Designing a minibinder against sarcosine oxidase subunit gamma

The target is the gamma subunit of a bacterial sarcosine oxidase, or possibly one domain of it. Its binding site spans strands and loops that mix nonpolar and charged side chains.

Target sequence: MTVDLREIALPRQVDLRVDPIAPAATRIGELLGTPLPVVPNTGSEAVLWLGPDEWLVFGASEDQLRTALGDTPGSVVDVSANRVVYELSGPDARDVLEQGCAIDLHPRAFGPGRCAQTMLARANVILHQVDAAPTYRLLVRPSFAGYLTSWLRDAMSAAG

Starting binder, 64 residues: LRKLDLSDPADRAKALYYIAILFAAGRSLGKSDAEIRQSSYNYFTERYGVDNIRPYLDEYLRRQ

Here is the predicted structure of the unmutated complex.
């Protein structure tokens, strides 16, 4: 079993809500250096799609996003404290997740640049596949972090 | 964000657009249409205060 689990720090986490067809959404994409994703369940290291008018942004501050939003209806809320981030990586990482993930992780269904709000065992997570190695990021409420890491360590051991 | 009023044509158009997106999102993850219908209903009621979205969800599915 070749897989690594570690906690990582992202620079910030900001919840953004805005109508995707409003000019402000384009301005925010320009601010981020990449368009806000509009294909469902896609993302990058700068931003994840969470819903038709909602994104989790890592690549800009609350103040930058509020400025780009301007008078457009929407919201910008710094949620950096709301989730701890774990990175699970290595050739066996998908096999570990498949022991308890609620969605199909086969490469034809879930690959680099995909994200989803789903369940891993009993924890609600935001799951993001960063690359084809594969590398996965798991964003989870702090109250479930201990449960999730214990579950992951057991799954990593059982696969071996 | 403000509540949507489905009697308003602009709000209705936004809701119909979001319904299509929510189904595409759920299907891309392998969820059943029944699961997506329920989660979409919850999305509109909780986020937008809409209590009469069910006929629009049902019509979307009927037209598939």
């Amino acid at each position: 079993m070749t897989v690594d689990l570690r906690e990582i720090a992202l620079p910030r986490q900001v919840d953004l809500r805005v109508d995707p067809i409003a000019p402000a959404a384009t301005r925010i994409g320009e601010l981020l250096g990449t368009p806000l994703p509009v294909v469902p369940n896609t993302g990058s290291e700068a931003v994840l799609w969470l819903g038709p008018d909602e994104w989790l942004v890592f690549g800009a501050s609350e103040d930058q996003l509020r400025t780009a939003l301007g008078d457009t209806p929407g919201s910008v809320v710094d949620v950096s404290a709301n989730r701890v981030v774990y990175e699970l990586s290595g050739p066996d990482a998908r096999d570990v997740l498949e022991q308890g993930c609620a969605i199909d992780l086969h490469p034809r269904a879930f690959g680099p640049g995909r994200c989803a709000q789903t369940m891993l065992a009993r924890a609600n997570v935001i799951l993001h596949q960063v690359d084809a190695a594969p590398t996965y990021r798991l964003l989870v409420r702090p109250s479930f972090a201990g449960y999730l890491t214990s579950w992951l360590r057991d799954a990593m051991s059982a696969a071996g | 964000l403000r509540k949507l009023d489905l009697s308003d044509p602009a709000d209705r158009a936004k809701a119909l657009y979001y319904i299509a997106i929510l189904f595409a999102a759920g299907r891309s993850l392998g969820k059943s249409d029944a699961e997506i219908r329920q989660s979409s209903y919850n999305y509109f009621t909780e986020r937008y205060g809409v209590d009469n979205i069910r006929p629009y969800l049902d019509e979307y599915l009927r037209r598939q």

The binder meets the site mainly through two helices. Each round makes one replacement in the baseline, the best design so far. All structures and outcomes here are computed predictions, untested by experiment.

Round 1. Q: Binder Tyr18, in the first helix, rests against target Pro20, Pro52 and Asp53. Is Y18H harmful or helpful? A: Very harmful, the prediction says. Histidine loses target Pro20, the binder shifts, and salt bridges from binder Lys14 to target Asp19 and binder Arg47 to target Asp53 disappear. The smaller ring probably cannot span both prolines.

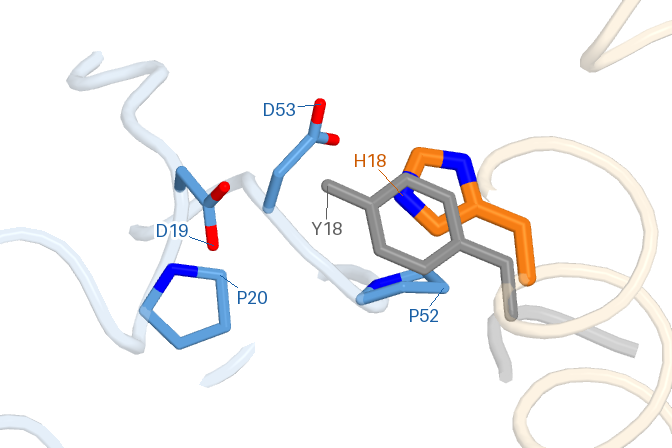
Y18H, with the old side chain gray, the new one orange, and target Asp19, Pro20, Pro52 and Asp53 blue. Only one of the repeated predictions is pictured each time, with dashes for its possible hydrogen bonds; some don't hold up in repeat predictions, and the text doesn't count them.

Round 2. Q: Binder Ser28, in the first helix, hydrogen-bonds to target Asn41 and Arg114. Does the binder bind better with S28D? A: Yes, it is predicted to, and this becomes the baseline. Aspartate keeps the bond to Asn41 and forms a salt bridge with Arg114, so charge pairing plausibly explains the gain.

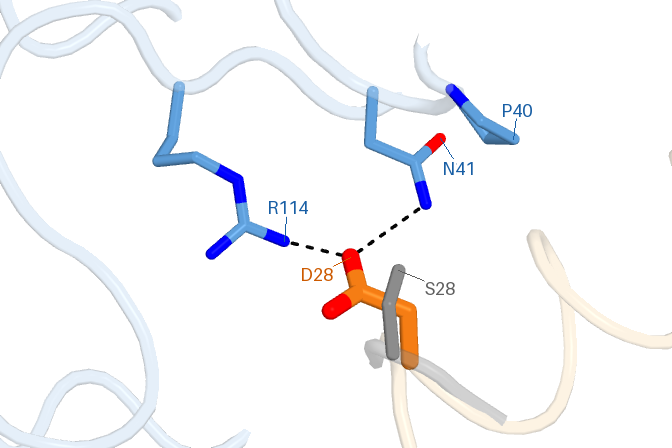
S28D beside target Asn41 and Arg114.

Round 3. Q: Binder Ala24, in the first helix, only grazes target Pro40. Should we expect A24E to keep, gain or lose binding? A: It is expected to keep it, and the baseline stands. Glutamate lies more fully against the proline but finds no charged partner, which may be why it adds little.

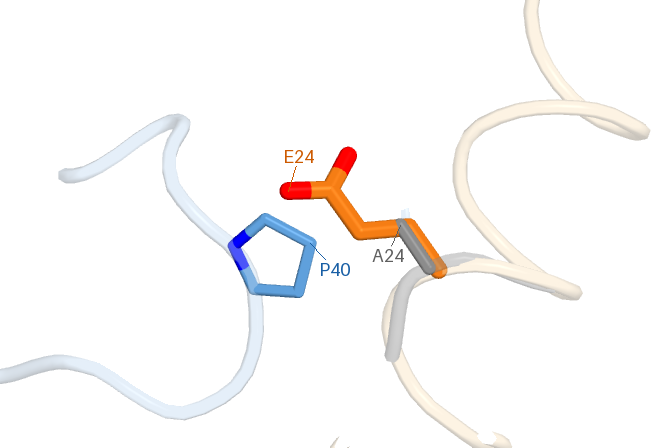
A24E beside target Pro40.

Round 4. Q: Binder Lys14, in the first helix, forms a salt bridge with target Asp19. Were the binder to carry K14L, how would it fare? A: Worse than the baseline, by prediction. Leucine hardly reaches the aspartate and cannot pair with its charge, the likely source of the loss.

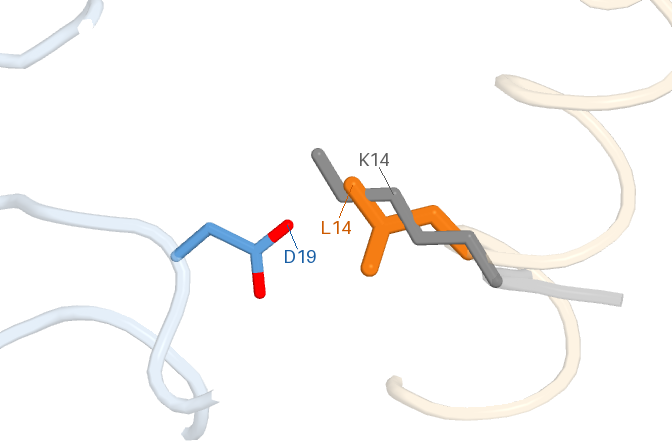
K14L beside target Asp19.

Round 5. Q: Binder Leu29, in the first helix, nestles against target Asn41, Ile103 and Ala116. True or false: L29M changes binding very little. A: False; predicted binding deteriorates. Methionine trades target Ala116 for Phe110. Its flexible, unbranched chain may fit this patch less snugly.

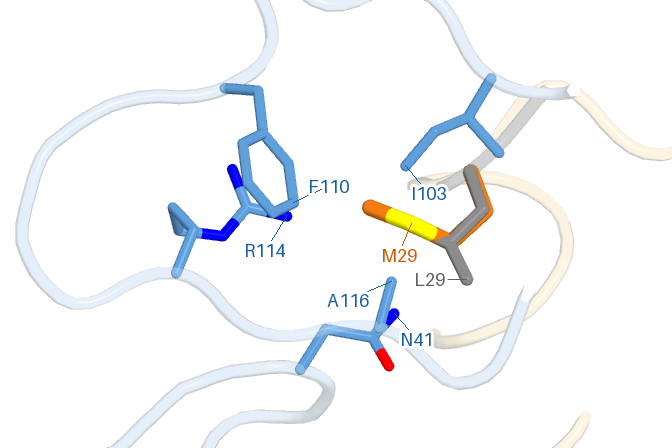
L29M among target Asn41, Ile103, Phe110 and Ala116.

Round 6. Q: Binder Leu29 thus remains against target Asn41, Ile103 and Ala116. Is L29Y harmful or helpful? A: Very harmful, as modelled. Tyrosine keeps those contacts, reaches target Phe110 and hydrogen-bonds to the backbone of target Cys115. These additions do not explain the loss, though the ring may be too bulky to sit comfortably.

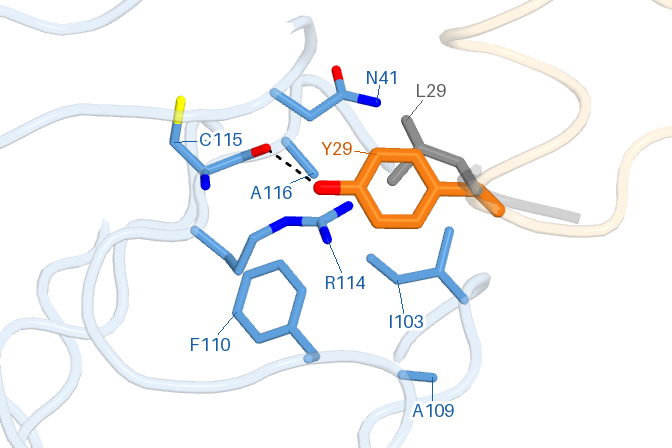
L29Y among target Asn41, Ile103, Phe110, Cys115 and Ala116.

Round 7. Q: Binder Ala25, in the first helix, lies against target Pro40 and Trp49, with a backbone hydrogen bond to target Asn41. Is binding better with A25H? A: No, it is predicted to be far worse. Histidine keeps these contacts and adds a hydrogen bond to Asn41, while binder Arg47 stops packing against target Arg17. A large side chain here may keep the helix from settling closely.

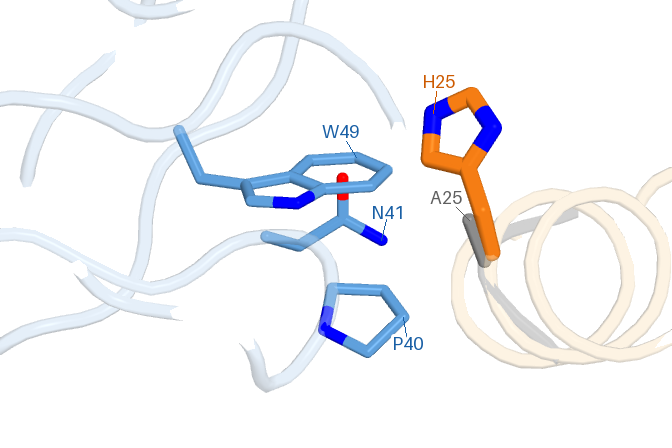
A25H beside target Pro40, Asn41 and Trp49.

Round 8. Q: Binder Leu29 touches target Asn41, Ile103 and Ala116. Would you expect L29Q to keep, gain or lose binding? A: It is expected to lose a great deal. Glutamine hydrogen-bonds to Asn41 but leaves Ile103, while binder Leu1 gains contact with target Arg17. A polar amide seems a poor substitute for nonpolar packing here.

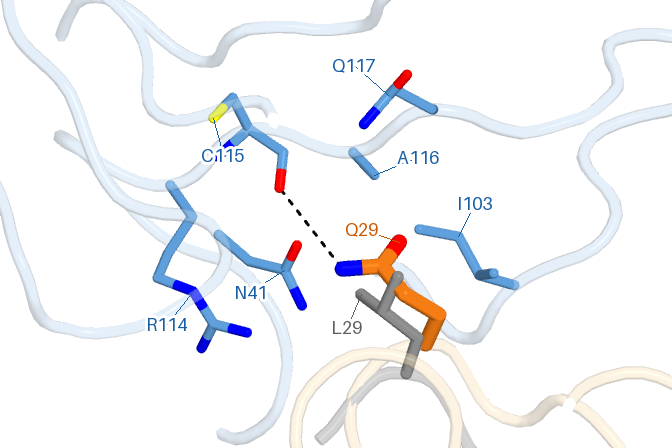
L29Q among target Asn41, Ile103 and Ala116.

Round 9. Q: Binder Ala24 just brushes target Pro40. Were the binder to carry A24P, how would it compare with the baseline? A: It is predicted to fare worse. Proline makes no lasting target contact. Since glutamate is tolerated here, the cost probably comes from proline disturbing the helix.

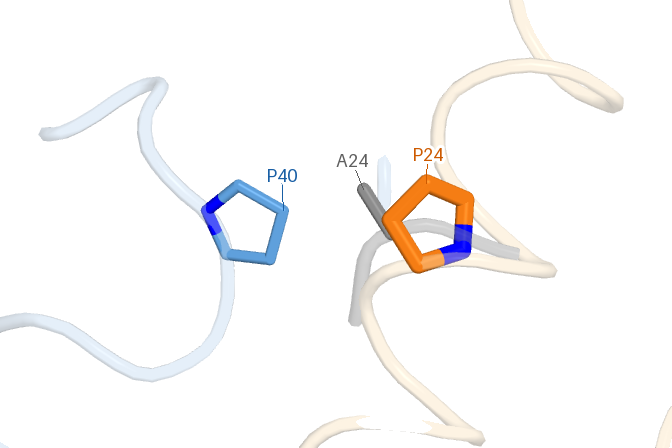
A24P near target Pro40.

Round 10. Q: Binder Tyr43, in the second helix, leans on target Pro52 and hydrogen-bonds to target Asp53. True or false: Y43W makes little difference. A: False; computed binding improves, and the replacement joins the baseline. Tryptophan gives up the hydrogen bond but packs against both residues, suggesting that a broad ring is worth more here than a hydroxyl.

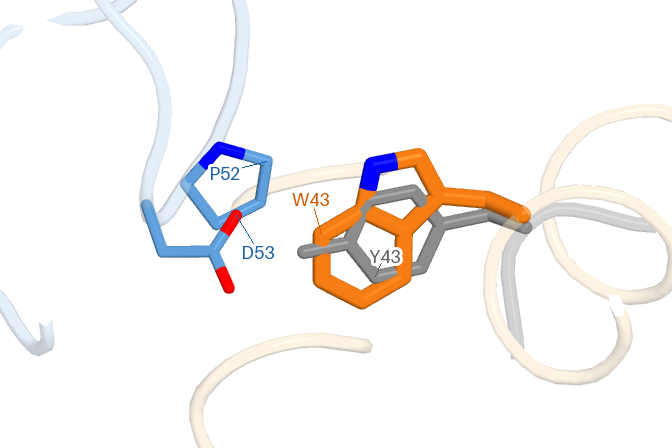
Y43W beside target Pro52 and Asp53.

Round 11. Q: Binder Tyr17, in the first helix, scarcely reaches target Pro20. Is Y17R harmful or helpful? A: Helpful, by prediction, and it is carried forward. Arginine forms a salt bridge with target Asp19 and lies against target Ile21, while binder Tyr18 gains a hydrogen bond to Asp19 and contact with Pro20. The long, positive side chain seems to secure this target loop.

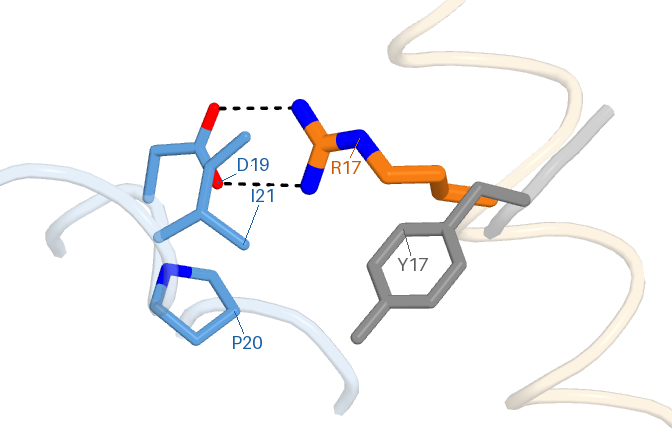
Y17R beside target Asp19, Pro20 and Ile21.

Round 12. Q: Binder Tyr18 now bonds to target Asp19 and covers target Pro20, Pro52 and Asp53. Does the binder do better with Y18R? A: No, predicted binding is far worse. The binder cannot be placed reliably, so its new contacts are unknown. Together with the histidine result, this suggests that the position needs tyrosine's size and aromatic face.

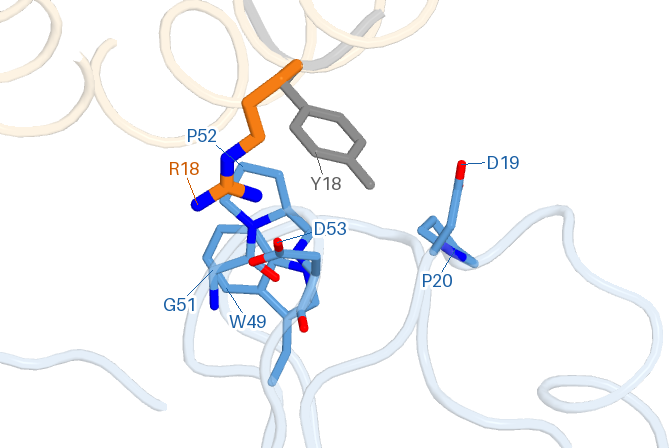
Y18R laid onto the earlier design's pose, near target Asp19, Pro20, Pro52 and Asp53.

Round 13. Q: Binder Leu22, in the first helix, touches target Pro52. Is L22W expected to keep, gain or lose binding? A: The prediction is that it keeps it, so leucine stays. Tryptophan also reaches target Trp49 and Gly51. There appears to be room for bulk, but little reward for it.

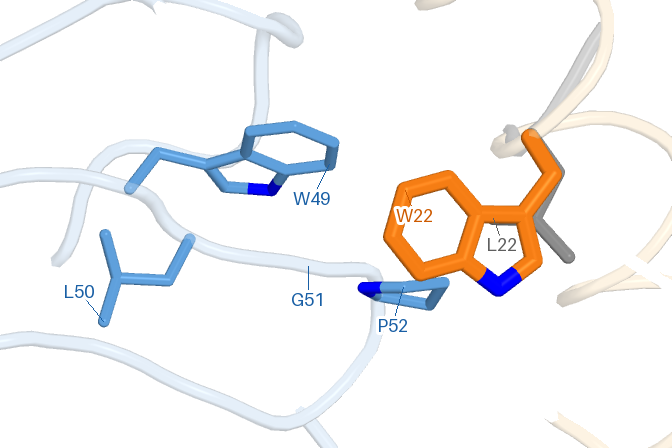
L22W beside target Trp49, Gly51 and Pro52.

Round 14. Q: Binder Asp28 hydrogen-bonds to target Asn41 and pairs with target Arg114. Were the binder to revert through D28S, how would it fare? A: On par with the baseline, as computed, so aspartate stays. Serine hydrogen-bonds to both partners. The advantage seen in round 2 may matter less now that Y43W and Y17R support the interface.

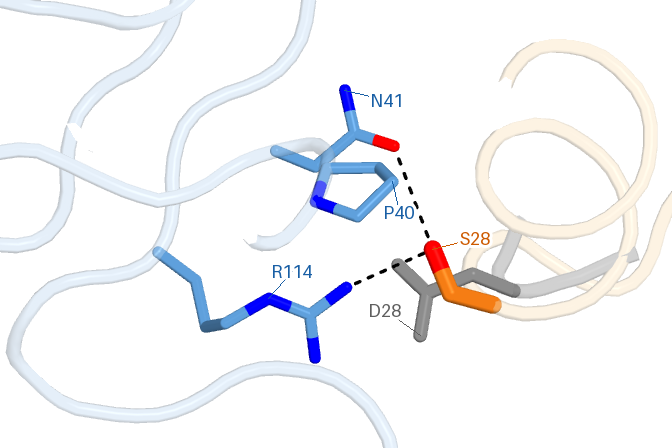
D28S beside target Asn41 and Arg114.

Round 15. Q: Binder Ile21, in the first helix, sits against target Trp49 and Pro52. True or false: I21M changes binding very little. A: True, in the prediction, and isoleucine stays. Methionine touches the same residues, and binder Lys14 gains contact with target Asp19. Either nonpolar chain seems to cover this surface adequately.

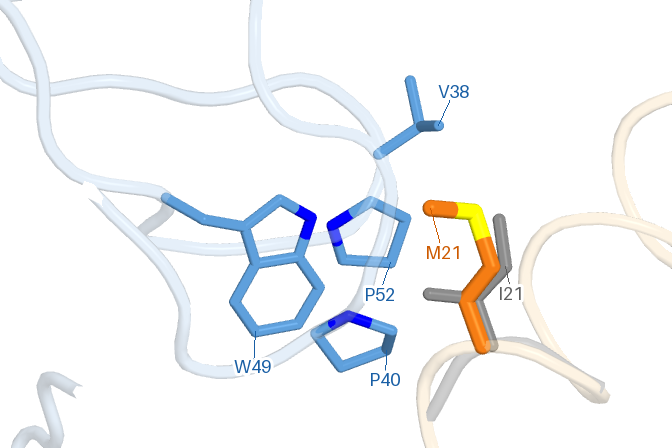
I21M beside target Trp49 and Pro52.

Round 16. Q: Binder Arg47, in the second helix, forms salt bridges with target Asp53 and Glu54 but presses against the likewise positive target Arg17. Is R47E harmful or helpful? A: Neither, as modelled, and the baseline holds. Glutamate exchanges those bridges for one with target Arg17. This mixed patch apparently offers a partner to either charge.

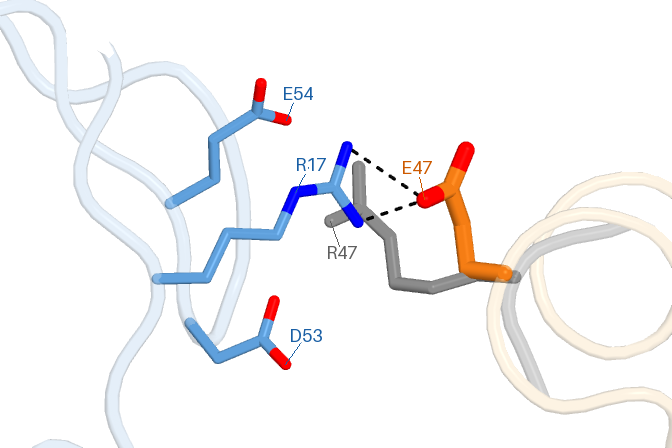
R47E among target Arg17, Asp53 and Glu54.

Round 17. Q: Binder Leu22 still rests on target Pro52. Is binding better with L22P? A: No, it is predicted to be far worse, and no dependable bound arrangement emerges. Proline lacks the backbone hydrogen that a helix needs for bonding, so it probably distorts the helix carrying most of the interface.

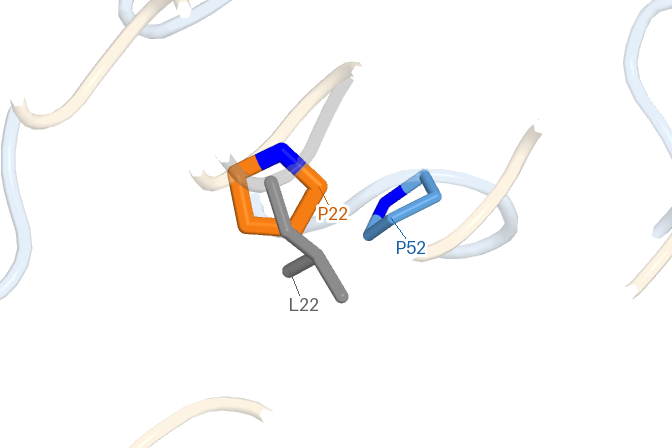
L22P laid onto the earlier design's pose, near target Pro52.

Round 18. Q: Binder Leu1, in a loop at the chain's start, touches target Arg17 and Gly74. Should L1M keep, gain or lose binding? A: It is expected to keep it, and leucine stays. Methionine retains only Gly74, suggesting that this position's contact with target Arg17 matters little.

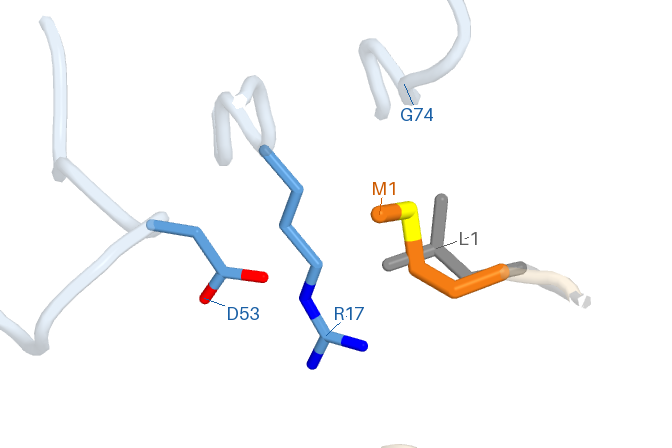
L1M near target Arg17 and Gly74.

Round 19. Q: Binder Leu29 fits against target Asn41, Ile103 and Ala116. Were the binder to carry L29A, how would it fare? A: Far worse than the baseline, by prediction. That packing gives way to a backbone hydrogen bond with target Thr118. Binder Arg17 also loses target Asp19 and Ile21, and binder Tyr18 loses its bond to Asp19. Leucine probably helps position the whole helix.

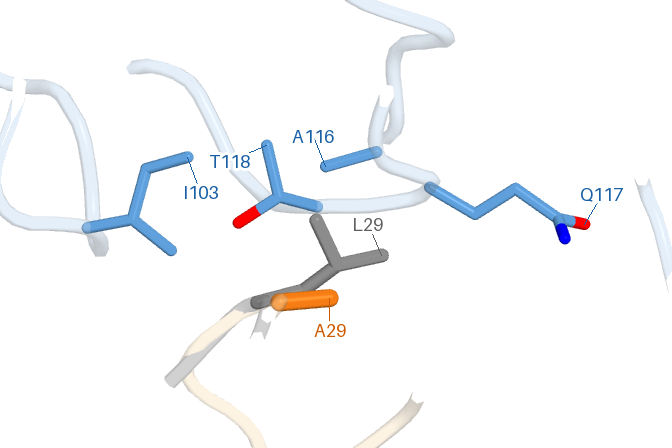
L29A, with the old binder laid onto the new pose, near target Ile103, Ala116 and Thr118.

The best design is the baseline from round 11. It carries Y17R/S28D/Y43W and is predicted to bind far better than the start, with a confidently modelled interface.

Final sequence: LRKLDLSDPADRAKALRYIAILFAAGRDLGKSDAEIRQSSYNWFTERYGVDNIRPYLDEYLRRQ

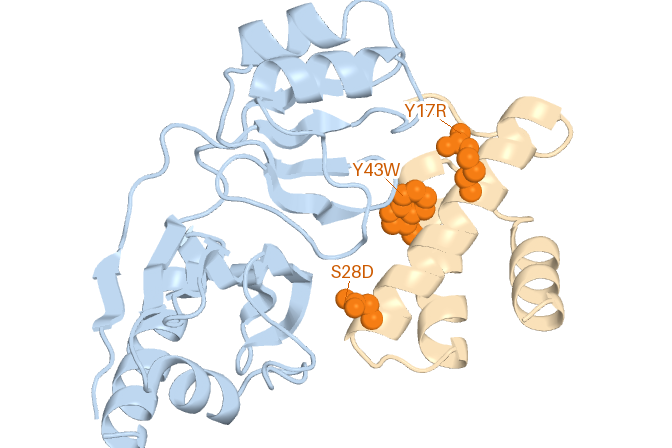
The final complex, with the target pale blue, the binder pale orange and the side chains changed by Y17R/S28D/Y43W as orange spheres.

The predictions favor an unbroken first helix with three well-fitted binder residues: tyrosine at 18 across target Pro20 and Pro52, a small alanine at 25 against target Pro40 and Trp49, and leucine at 29 against target Ile103 and Ala116. Around target Pro52, they favor tryptophan at binder position 43 and accept more than one nonpolar side chain at 21 and 22. They also favor positive charge near target Asp19, supplied at first by binder Lys14 and in the final design by binder Arg17. Binder position 28 suits a hydrogen-bonding partner for target Asn41 and Arg114, with aspartate ahead of serine only in the earlier setting, while position 47 accepts either charge.

They disfavor proline in the first helix, histidine or arginine at 18, bulk at 25, and smaller, bulkier, more flexible or polar substitutes at 29, even when these add contacts.